# An antibody Fv against Immunity protein 35

The Fv covers a patch of β-strands and adjoining loops on Immunity protein 35 from Chryseobacterium. The strands present small and hydrophobic side chains along with a glutamate and an arginine, and one loop adds a lysine and a histidine.

Target sequence: MNYTQKEILEKAKIILKDLQAKYYNEKNIKGASFEKEKSIHGNENKKLPCWTVLINEPVFNSSIFLYISDEDAEPIYIRSKHKTSEIIKNSDGTYIRK

Starting design: VH: QVQLQESGPGLVKPSETLSLTCTVSGFPISDADWHWVRQAPGKGLEWLGVIGKEGDAYYNTPFTSRLTISVDTSKNQFSLKLSSVTAADTAVYYCARVELDYFPHWGQGTLVTVSS VL: EIVLTQSPDFQSVTPKEKVTITCRASQSVFDLLHWYQQKPDQSPKLLIKHATELESGIPSRFSGSGSGTDFTLTINSLEAEDAATYYCQQDDFDTVTFGQGTKLEIK

The predicted pose of the binder on its target:
Amino acid sequence: MNYTQKEILEKAKIILKDLQAKYYNEKNIKGASFEKEKSIHGNENKKLPCWTVLINEPVFNSSIFLYISDEDAEPIYIRSKHKTSEIIKNSDGTYIRK
Amino acid sequence: QVQLQESGPGLVKPSETLSLTCTVSGFPISDADWHWVRQAPGKGLEWLGVIGKEGDAYYNTPFTSRLTISVDTSKNQFSLKLSSVTAADTAVYYCARVELDYFPHWGQGTLVTVSS
Amino acid sequence: EIVLTQSPDFQSVTPKEKVTITCRASQSVFDLLHWYQQKPDQSPKLLIKHATELESGIPSRFSGSGSGTDFTLTINSLEAEDAATYYCQQDDFDTVTFGQGTKLEIK
């Protein structure tokens, strides 16, 4: 485990500010959980140490899962009930859905 | 109030296709996600899959090659087809409505026996 | 896939006793853990959602606790009608999984 839960939660705030913009609310971030060997969505043979961040979505009364690699604290993808979106970092440092 | 009722043949021959329909009353089928769960006699609950409100289906890994879930909005029904059945597919089959991530509404269940 | 392991598999209990059933998840499910009661020849019935929230119409002798990986269903002062099999369940929007079940019998 290369990062602490606190570091991951602070990183999640940065990511979600970019992805949610004016709808961002840090109180919707409920916690983070570590898994040593997480299978990556879309590449079942690749496993890596990964954090899952739980985010509440009060408008739809639902949950959102943000996945952050413990190797570099960079986001991999975000999952809601109806959609999984890969996250990439632009050259200006902004996170976007691919 | 939401009501779900499974229907279909109670006996299916090995290697054939098990086909079930869930009829939904009191709620528009296009407004929710719908699940199939089964239970072999004397065993625990096993999730089969879900069909989402946009018509996309997701299946539990062991069933991806044999299972099809579909919806008929004009009849307010969703259906299950499980191909190439064996005796291991003998179970009570439940349809269920999910609310967020839990199941407050279940059908009564229908026993399907796979036998020669 | 998140594996849910219940304990015990089976318990013979006396009416009016306090009964405790546990569910352990292979990784954190936060508080997104739910409990069901299934009586013989009946469909499952939701008891508790999100670890601690009692479903409407469920007797107050049922309660839930825990978060993360360790969860408990408690029946305070067991009644004869509580003889059933109990299941925990989670959904991570990839795979829905259930615990293997805990069967309670009245003795």

All structures and changes in binding here come from computation, not measurement. Residues are numbered sequentially along each chain, without an antibody numbering scheme. Each trial is built on and compared with the template, the best design so far.

## Light-chain loops over the strands

Trial 1 makes light-chain p.Phe93Ser in CDR-L3, and according to the prediction the variant binds far worse than the template. Phe93 rests against target Ser63, Phe65 and Lys81, whereas the serine variant cannot be placed reliably on the target. A small polar side chain probably cannot replace the ring's broad packing surface.

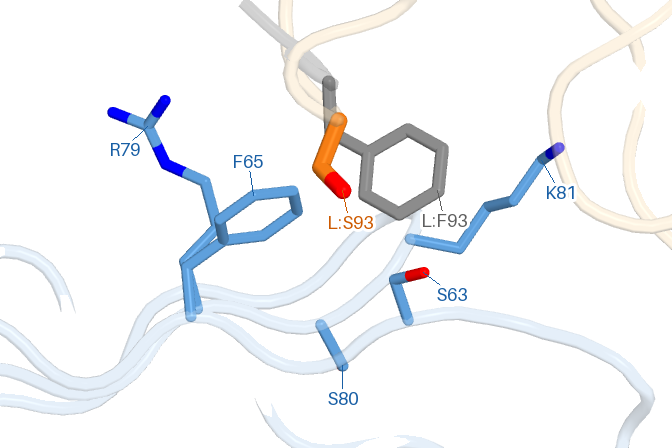
Light-chain p.Phe93Ser, with the old side chain in gray, the new one in orange, and target residues including Ser63, Phe65 and Lys81 in blue. Each close-up shows one of several predicted models, with close polar atoms joined by dashes; the text goes by what most predictions agree on, which may be fewer bonds.

Trial 2, light-chain p.Leu32Val in CDR-L1, is expected to give a much weaker binder than the template. Leu32 lies against target Phe65, and no dependable pose emerges with valine. Valine is also hydrophobic, so its shorter reach or earlier branching may be the problem.

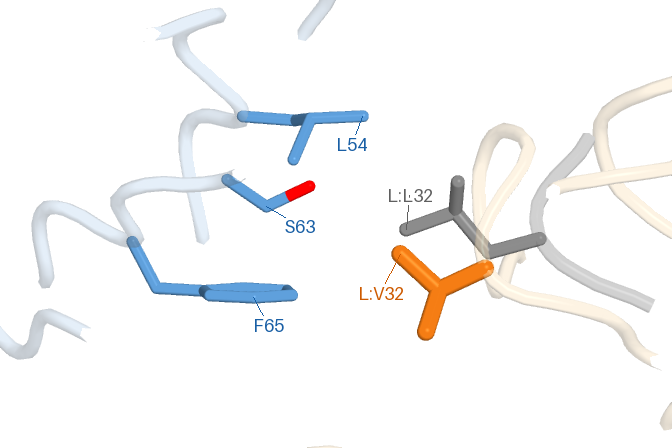
Light-chain p.Leu32Val beside target Leu54, Ser63 and Phe65.

## Both chains across the strands and loops

If heavy-chain p.Asp33Trp/light-chain p.Phe30Lys is made, as in trial 3, the Fv is predicted to bind far worse. In the template, Asp33 of CDR-H1 forms a salt bridge with target Lys81, and Phe30 of CDR-L1 covers target Ala32, Ser33, Thr52 and Leu54. The variant has no credible pose. Removing the acid or putting a charge on this uncharged patch could each be responsible.

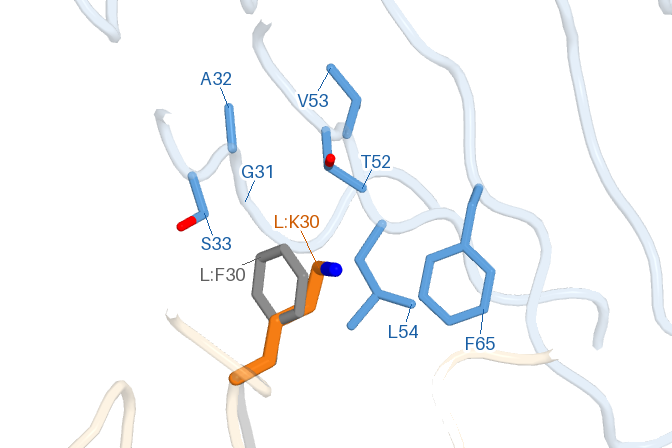
Light-chain p.Phe30Lys, overlaid on the template's pose, near target Ala32, Ser33, Thr52 and Leu54.

Trial 4, light-chain p.Gln27Arg/p.Leu32Phe, modelled against the target: a large loss in affinity. These CDR-L1 positions originally meet target Glu35 and Phe65, respectively. Arginine could in principle pair with the glutamate, and phenylalanine could stack on the target ring, but no reliable complex supports either idea. The added bulk may fit poorly at one or both sites.

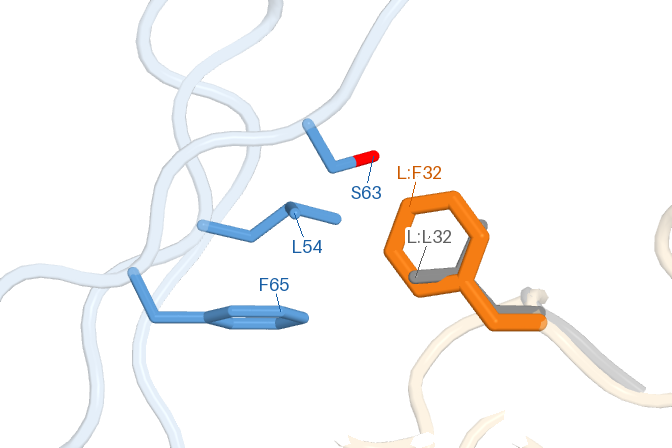
Light-chain p.Leu32Phe, laid onto the template's pose, with target Leu54, Ser63 and Phe65.

In trial 5, the prediction has heavy-chain p.Leu100Gly/light-chain p.Phe30Arg binding far worse than the template. Leu100 of CDR-H3 nestles against target Asn61 and Ser62, and its backbone hydrogen-bonds to target Lys81. Glycine removes that side chain, while arginine brings a charge to the strand patch under light-chain Phe30. The variant's placement is uncertain, and this trial cannot separate the effects.

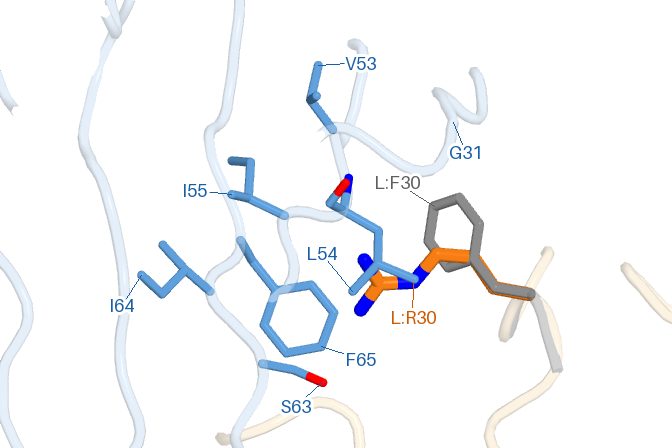
Light-chain p.Phe30Arg, superposed on the template's pose, near target Leu54, Ser63 and Phe65.

Versus the template, trial 6's light-chain p.Asp92Thr/p.Asp94Asn is predicted to be much the weaker binder. Both CDR-L3 aspartates only graze target Arg79, and Asp92 also brushes target Phe65. Such faint contacts do not explain so large a loss, and the variant yields no trustworthy pose. Negative charge near the arginine may matter even without close pairing.

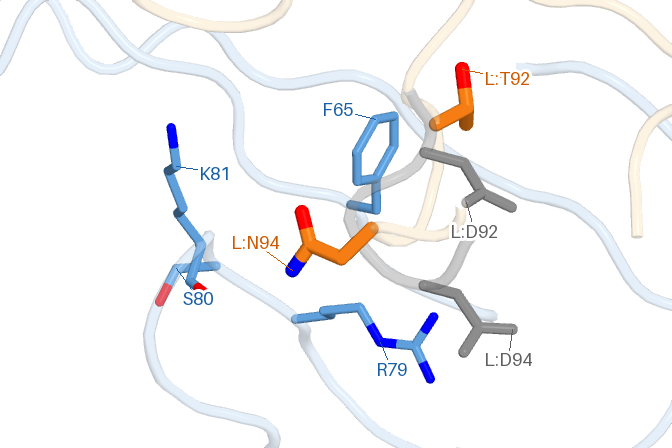
Light-chain p.Asp92Thr/p.Asp94Asn, overlaid on the template's pose, with target Phe65, Arg79, Ser80 and Lys81.

With light-chain p.Phe30Leu/p.Asp94Ser in trial 7, the Fv is expected to bind far worse. Leucine keeps position 30 hydrophobic but lacks the flat ring that spreads over the target strands, and serine removes an acid near target Arg79. Either may contribute, and there is no settled pose to inspect.

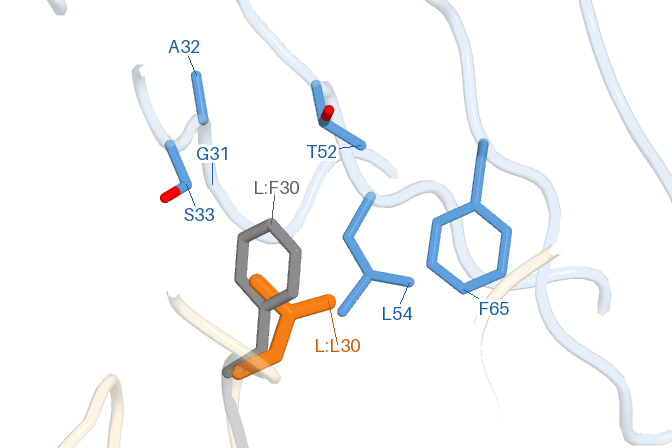
Light-chain p.Phe30Leu, laid onto the template's pose, over target Ala32, Ser33, Thr52 and Leu54.

Trial 8, light-chain p.Phe30Trp alone: a large loss in computed affinity. Phenylalanine's contacts with target Ala32, Ser33, Thr52 and Leu54 give way to a complex that cannot be modelled with confidence. Aromatic character is apparently not enough, and the larger indole may not fit this patch.

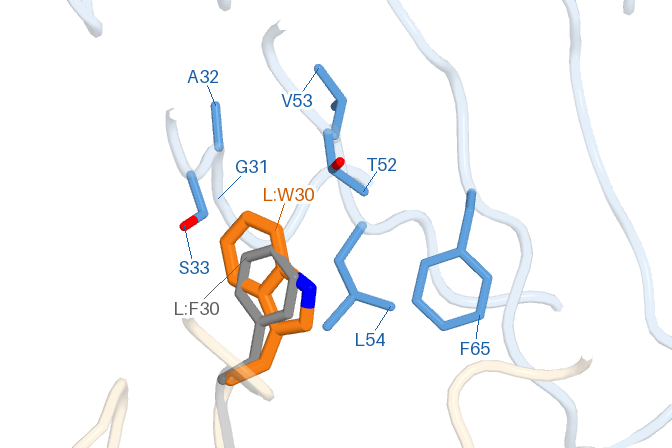
Light-chain p.Phe30Trp, superposed on the template's pose, near target Gly31, Ala32, Ser33, Thr52 and Leu54.

Trial 9 makes light-chain p.Ser28Tyr/p.Asp92Trp, which by the prediction binds far worse than the template. Ser28 of CDR-L1 skims target Ser33, and Asp92 sits at the fringe of target Phe65 and Arg79. Large rings at these positions produce no convincing pose, perhaps through crowding or loss of the aspartate's charge.

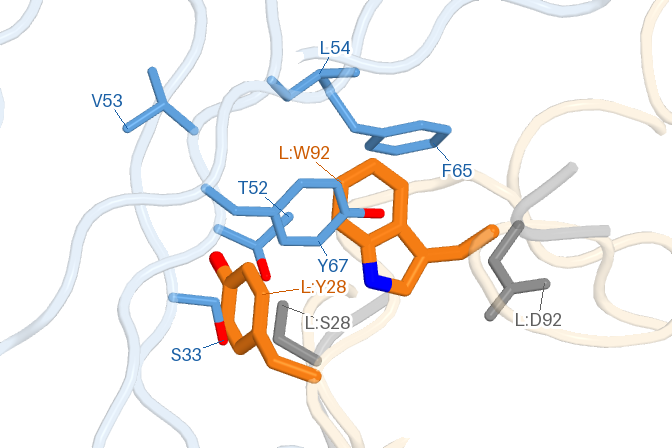
Light-chain p.Ser28Tyr/p.Asp92Trp, overlaid on the template's pose, with target Ser33, Thr52, Phe65 and Tyr67.

Trial 10, light-chain p.Phe93Gly/p.Asp94Ser, is modelled as a far weaker binder than the template. It strips CDR-L3 of the ring against target Ser63, Phe65 and Lys81 and of an acid near target Arg79, leaving the binding mode unresolved. Trial 1 suggests that losing the ring could be enough. The starting design remains the template.

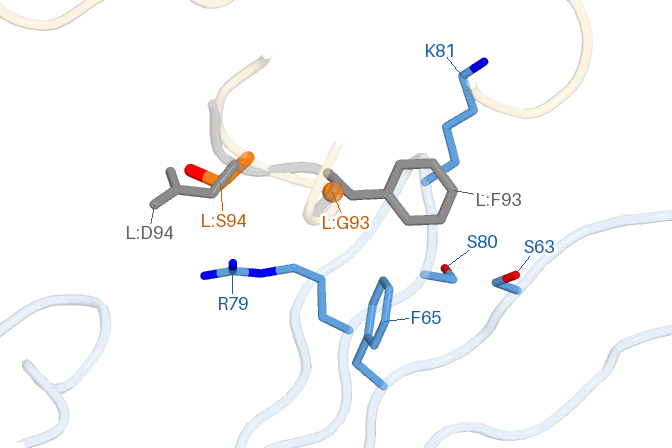
Light-chain p.Phe93Gly/p.Asp94Ser, laid onto the template's pose, near target Ser63, Phe65, Arg79 and Lys81.

## Heavy-chain loops at target Lys81 and His82

If heavy-chain p.Val98Glu/p.Leu100Gly is made in CDR-H3, as in trial 11, the Fv is predicted to bind better. Val98 hardly reaches target Lys81, whereas Glu98 forms a salt bridge with it. Gly100 gives up the leucine's packing and keeps only a glancing contact with target Asn61.

The surrounding contacts shift too. Target Lys81 loses its salt bridge to heavy-chain Asp33 and gains one to light-chain Asp91. Target Arg79 gains a salt bridge to light-chain Asp94 and a backbone hydrogen bond with light-chain Phe93. The added charge pairing is a plausible cause of the gain, though neither substitution is tested alone. Both enter the template.

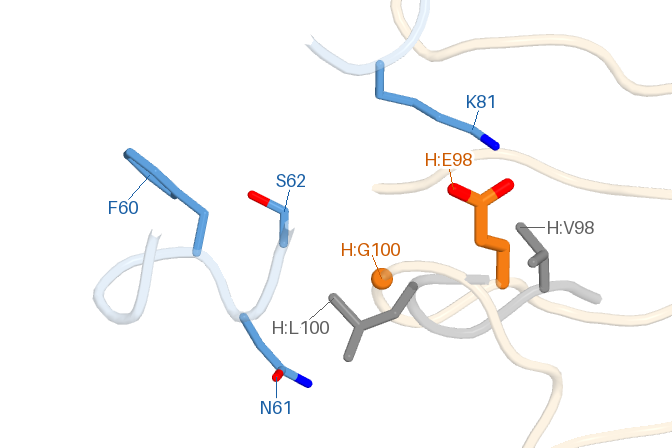
Heavy-chain p.Val98Glu/p.Leu100Gly with target Phe60, Asn61, Ser62 and Lys81.

Trial 12, heavy-chain p.Gly52Tyr in CDR-H2: a gain in predicted affinity. Glycine makes no lasting contact, while tyrosine lies against target His82, probably giving the imidazole a ring to rest on. Heavy-chain Glu54 also meets His82, as heavy-chain Tyr58 leaves it. Heavy-chain Asp33 packs against target Lys81 and recovers its salt bridge, while light-chain Asp91 loses its own. Tyr52 is carried forward.

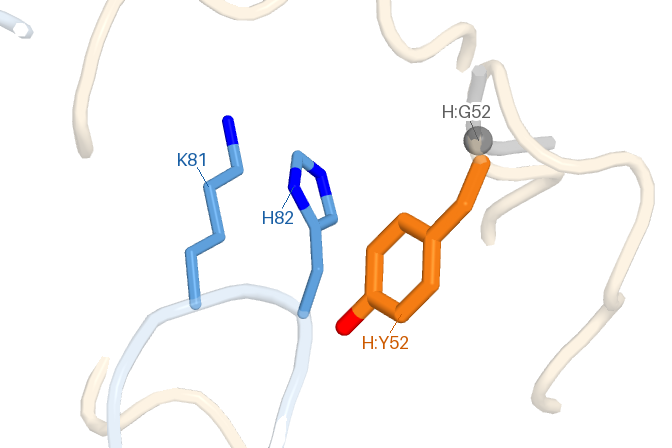
Heavy-chain p.Gly52Tyr beside target Lys81 and His82.

## The surface from target Phe65 to His82

According to the prediction, trial 13's light-chain p.Asp92Glu binds far worse than the template. In the starting design, Asp92 has only marginal contact with target Phe65 and Arg79, and the glutamate variant has no reliable pose, so contacts offer little explanation. Because the charge is unchanged, aspartate's shorter length or an effect on the shape of CDR-L3 may be what counts.

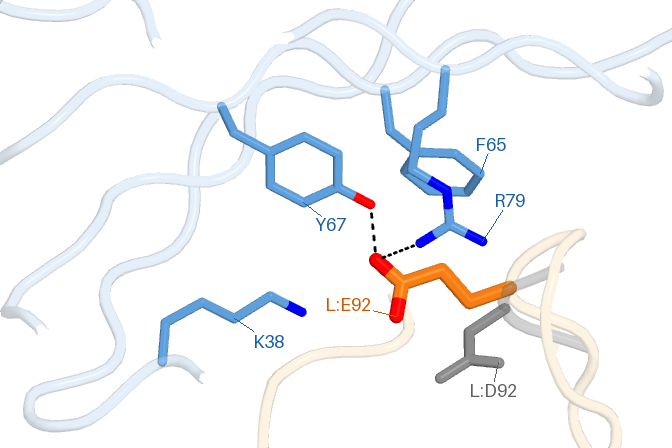
Light-chain p.Asp92Glu with target Lys38, Phe65, Tyr67 and Arg79.

Versus the template, heavy-chain p.Tyr52Leu in trial 14 is expected to be the weaker binder. Leucine still touches target His82, but the backbone hydrogen bond between heavy-chain Gly100 and target Lys81 disappears. A flat ring may seat this target loop better than a branched aliphatic group does. The template keeps Tyr52.

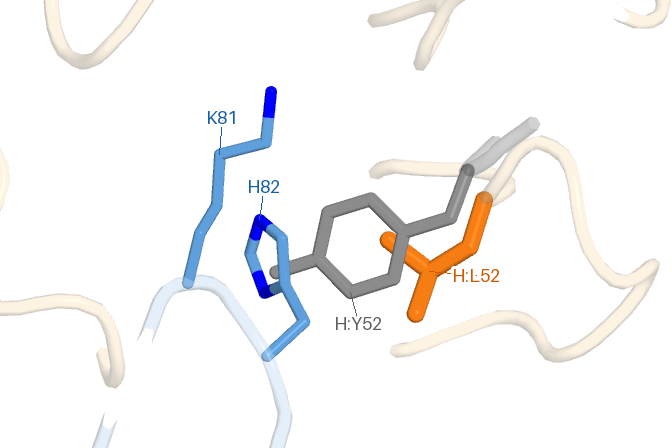
Heavy-chain p.Tyr52Leu next to target Lys81 and His82.

With light-chain p.Leu32Ile in trial 15, the Fv is predicted to bind worse. In the current template Leu32 spans target Leu54 and Phe65, whereas isoleucine reaches only Phe65. Target Lys81 regains its salt bridge to light-chain Asp91, but loses its packing and salt bridge with heavy-chain Asp33 and its hydrogen bond to the heavy-chain Gly100 backbone. As with valine, branching close to the backbone seems to suit this site poorly, and leucine stays.

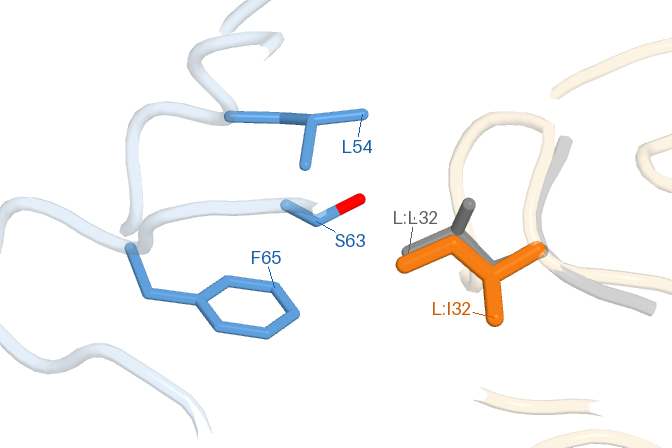
Light-chain p.Leu32Ile with target Leu54, Ser63 and Phe65.

Trial 16, heavy-chain p.Lys53Ile/p.Gly100Leu, modelled against the target: a gain in affinity. Leu100 restores packing against target Asn61 and Ser62 while keeping the backbone hydrogen bond to target Lys81. In CDR-H2, Lys53 leans on target His82, which Ile53 only brushes. The gain could reflect the restored packing, the removal of a positive charge near a basic target loop, or both. The pair passes into the template.

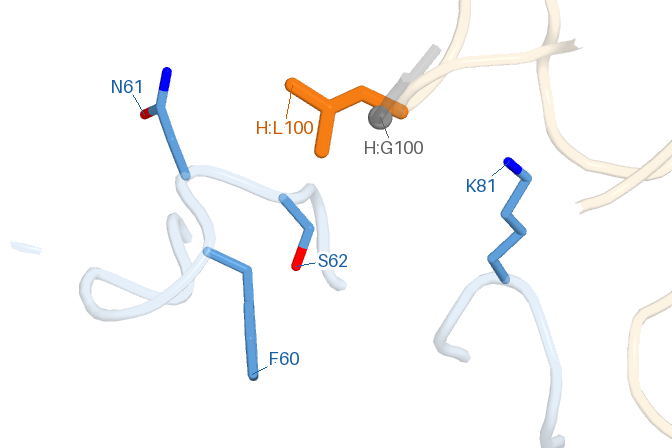
Heavy-chain p.Gly100Leu near target Phe60, Asn61, Ser62 and Lys81.

In trial 17, light-chain p.Leu32Thr/p.Phe93Leu is predicted to bind far worse than the template. Leu32 packs against target Leu54 and Phe65, while Phe93 meets target Ser63, Phe65, Ser80 and Lys81 and makes a backbone hydrogen bond to target Arg79. The variant cannot be positioned with confidence. Both substitutions shrink side chains around target Phe65, so weaker packing is likely, though their shares are unknown. Neither is kept.

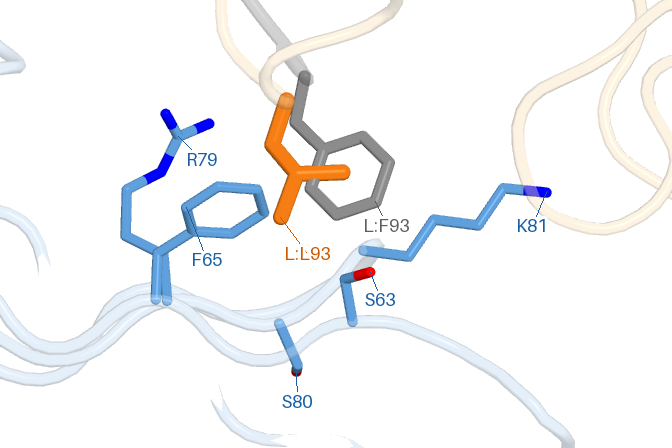
Light-chain p.Phe93Leu among target Ser63, Phe65, Arg79, Ser80 and Lys81.

## The whole interface

The best design overall comes from trial 16 and differs from the start by heavy-chain p.Gly52Tyr/p.Lys53Ile/p.Val98Glu. It is predicted to bind far better than the starting design, and its interface is modelled with moderate confidence.

Final design: VH: QVQLQESGPGLVKPSETLSLTCTVSGFPISDADWHWVRQAPGKGLEWLGVIYIEGDAYYNTPFTSRLTISVDTSKNQFSLKLSSVTAADTAVYYCAREELDYFPHWGQGTLVTVSS VL: EIVLTQSPDFQSVTPKEKVTITCRASQSVFDLLHWYQQKPDQSPKLLIKHATELESGIPSRFSGSGSGTDFTLTINSLEAEDAATYYCQQDDFDTVTFGQGTKLEIK

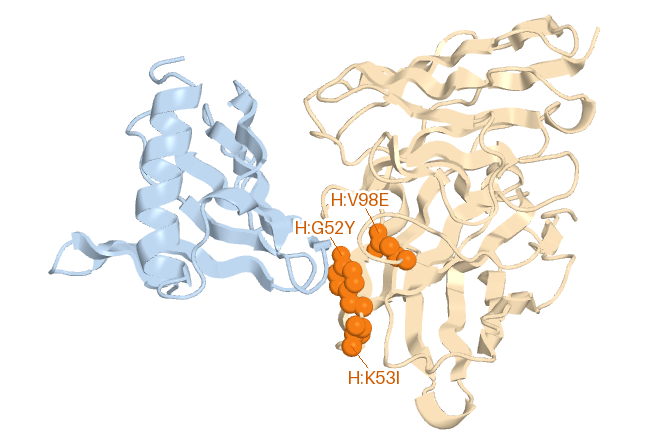
The final complex, with the target in pale blue, the Fv in pale orange and side chains that differ from the start as orange spheres.

Over the target strands, the predictions favor closely fitted hydrophobic side chains: light-chain Phe30 on the patch around target Ala32 and Leu54, and light-chain Leu32 and Phe93 around target Phe65. At the basic residues they favor acids, with heavy-chain Asp33 and Glu98 pairing with target Lys81, and light-chain Asp94 with target Arg79. Against target His82, tyrosine at heavy-chain position 52 does better than glycine or leucine. The favored design also has heavy-chain Leu100 against target Asn61 and Ser62, an uncharged heavy-chain Ile53, and light-chain Gln27 hydrogen-bonded to target Glu35. These residues, like the salt-bridging acids, are tested only in combination.

The predictions argue against shrinking light-chain Phe93, enlarging light-chain Phe30, or putting a β-branched residue in place of light-chain Leu32. Combinations that put a positive charge at light-chain position 30 or remove the CDR-L3 acids at positions 92 and 94 also fare poorly. Light-chain Asp92 is best left alone despite its faint contacts, since even glutamate brings a large predicted loss.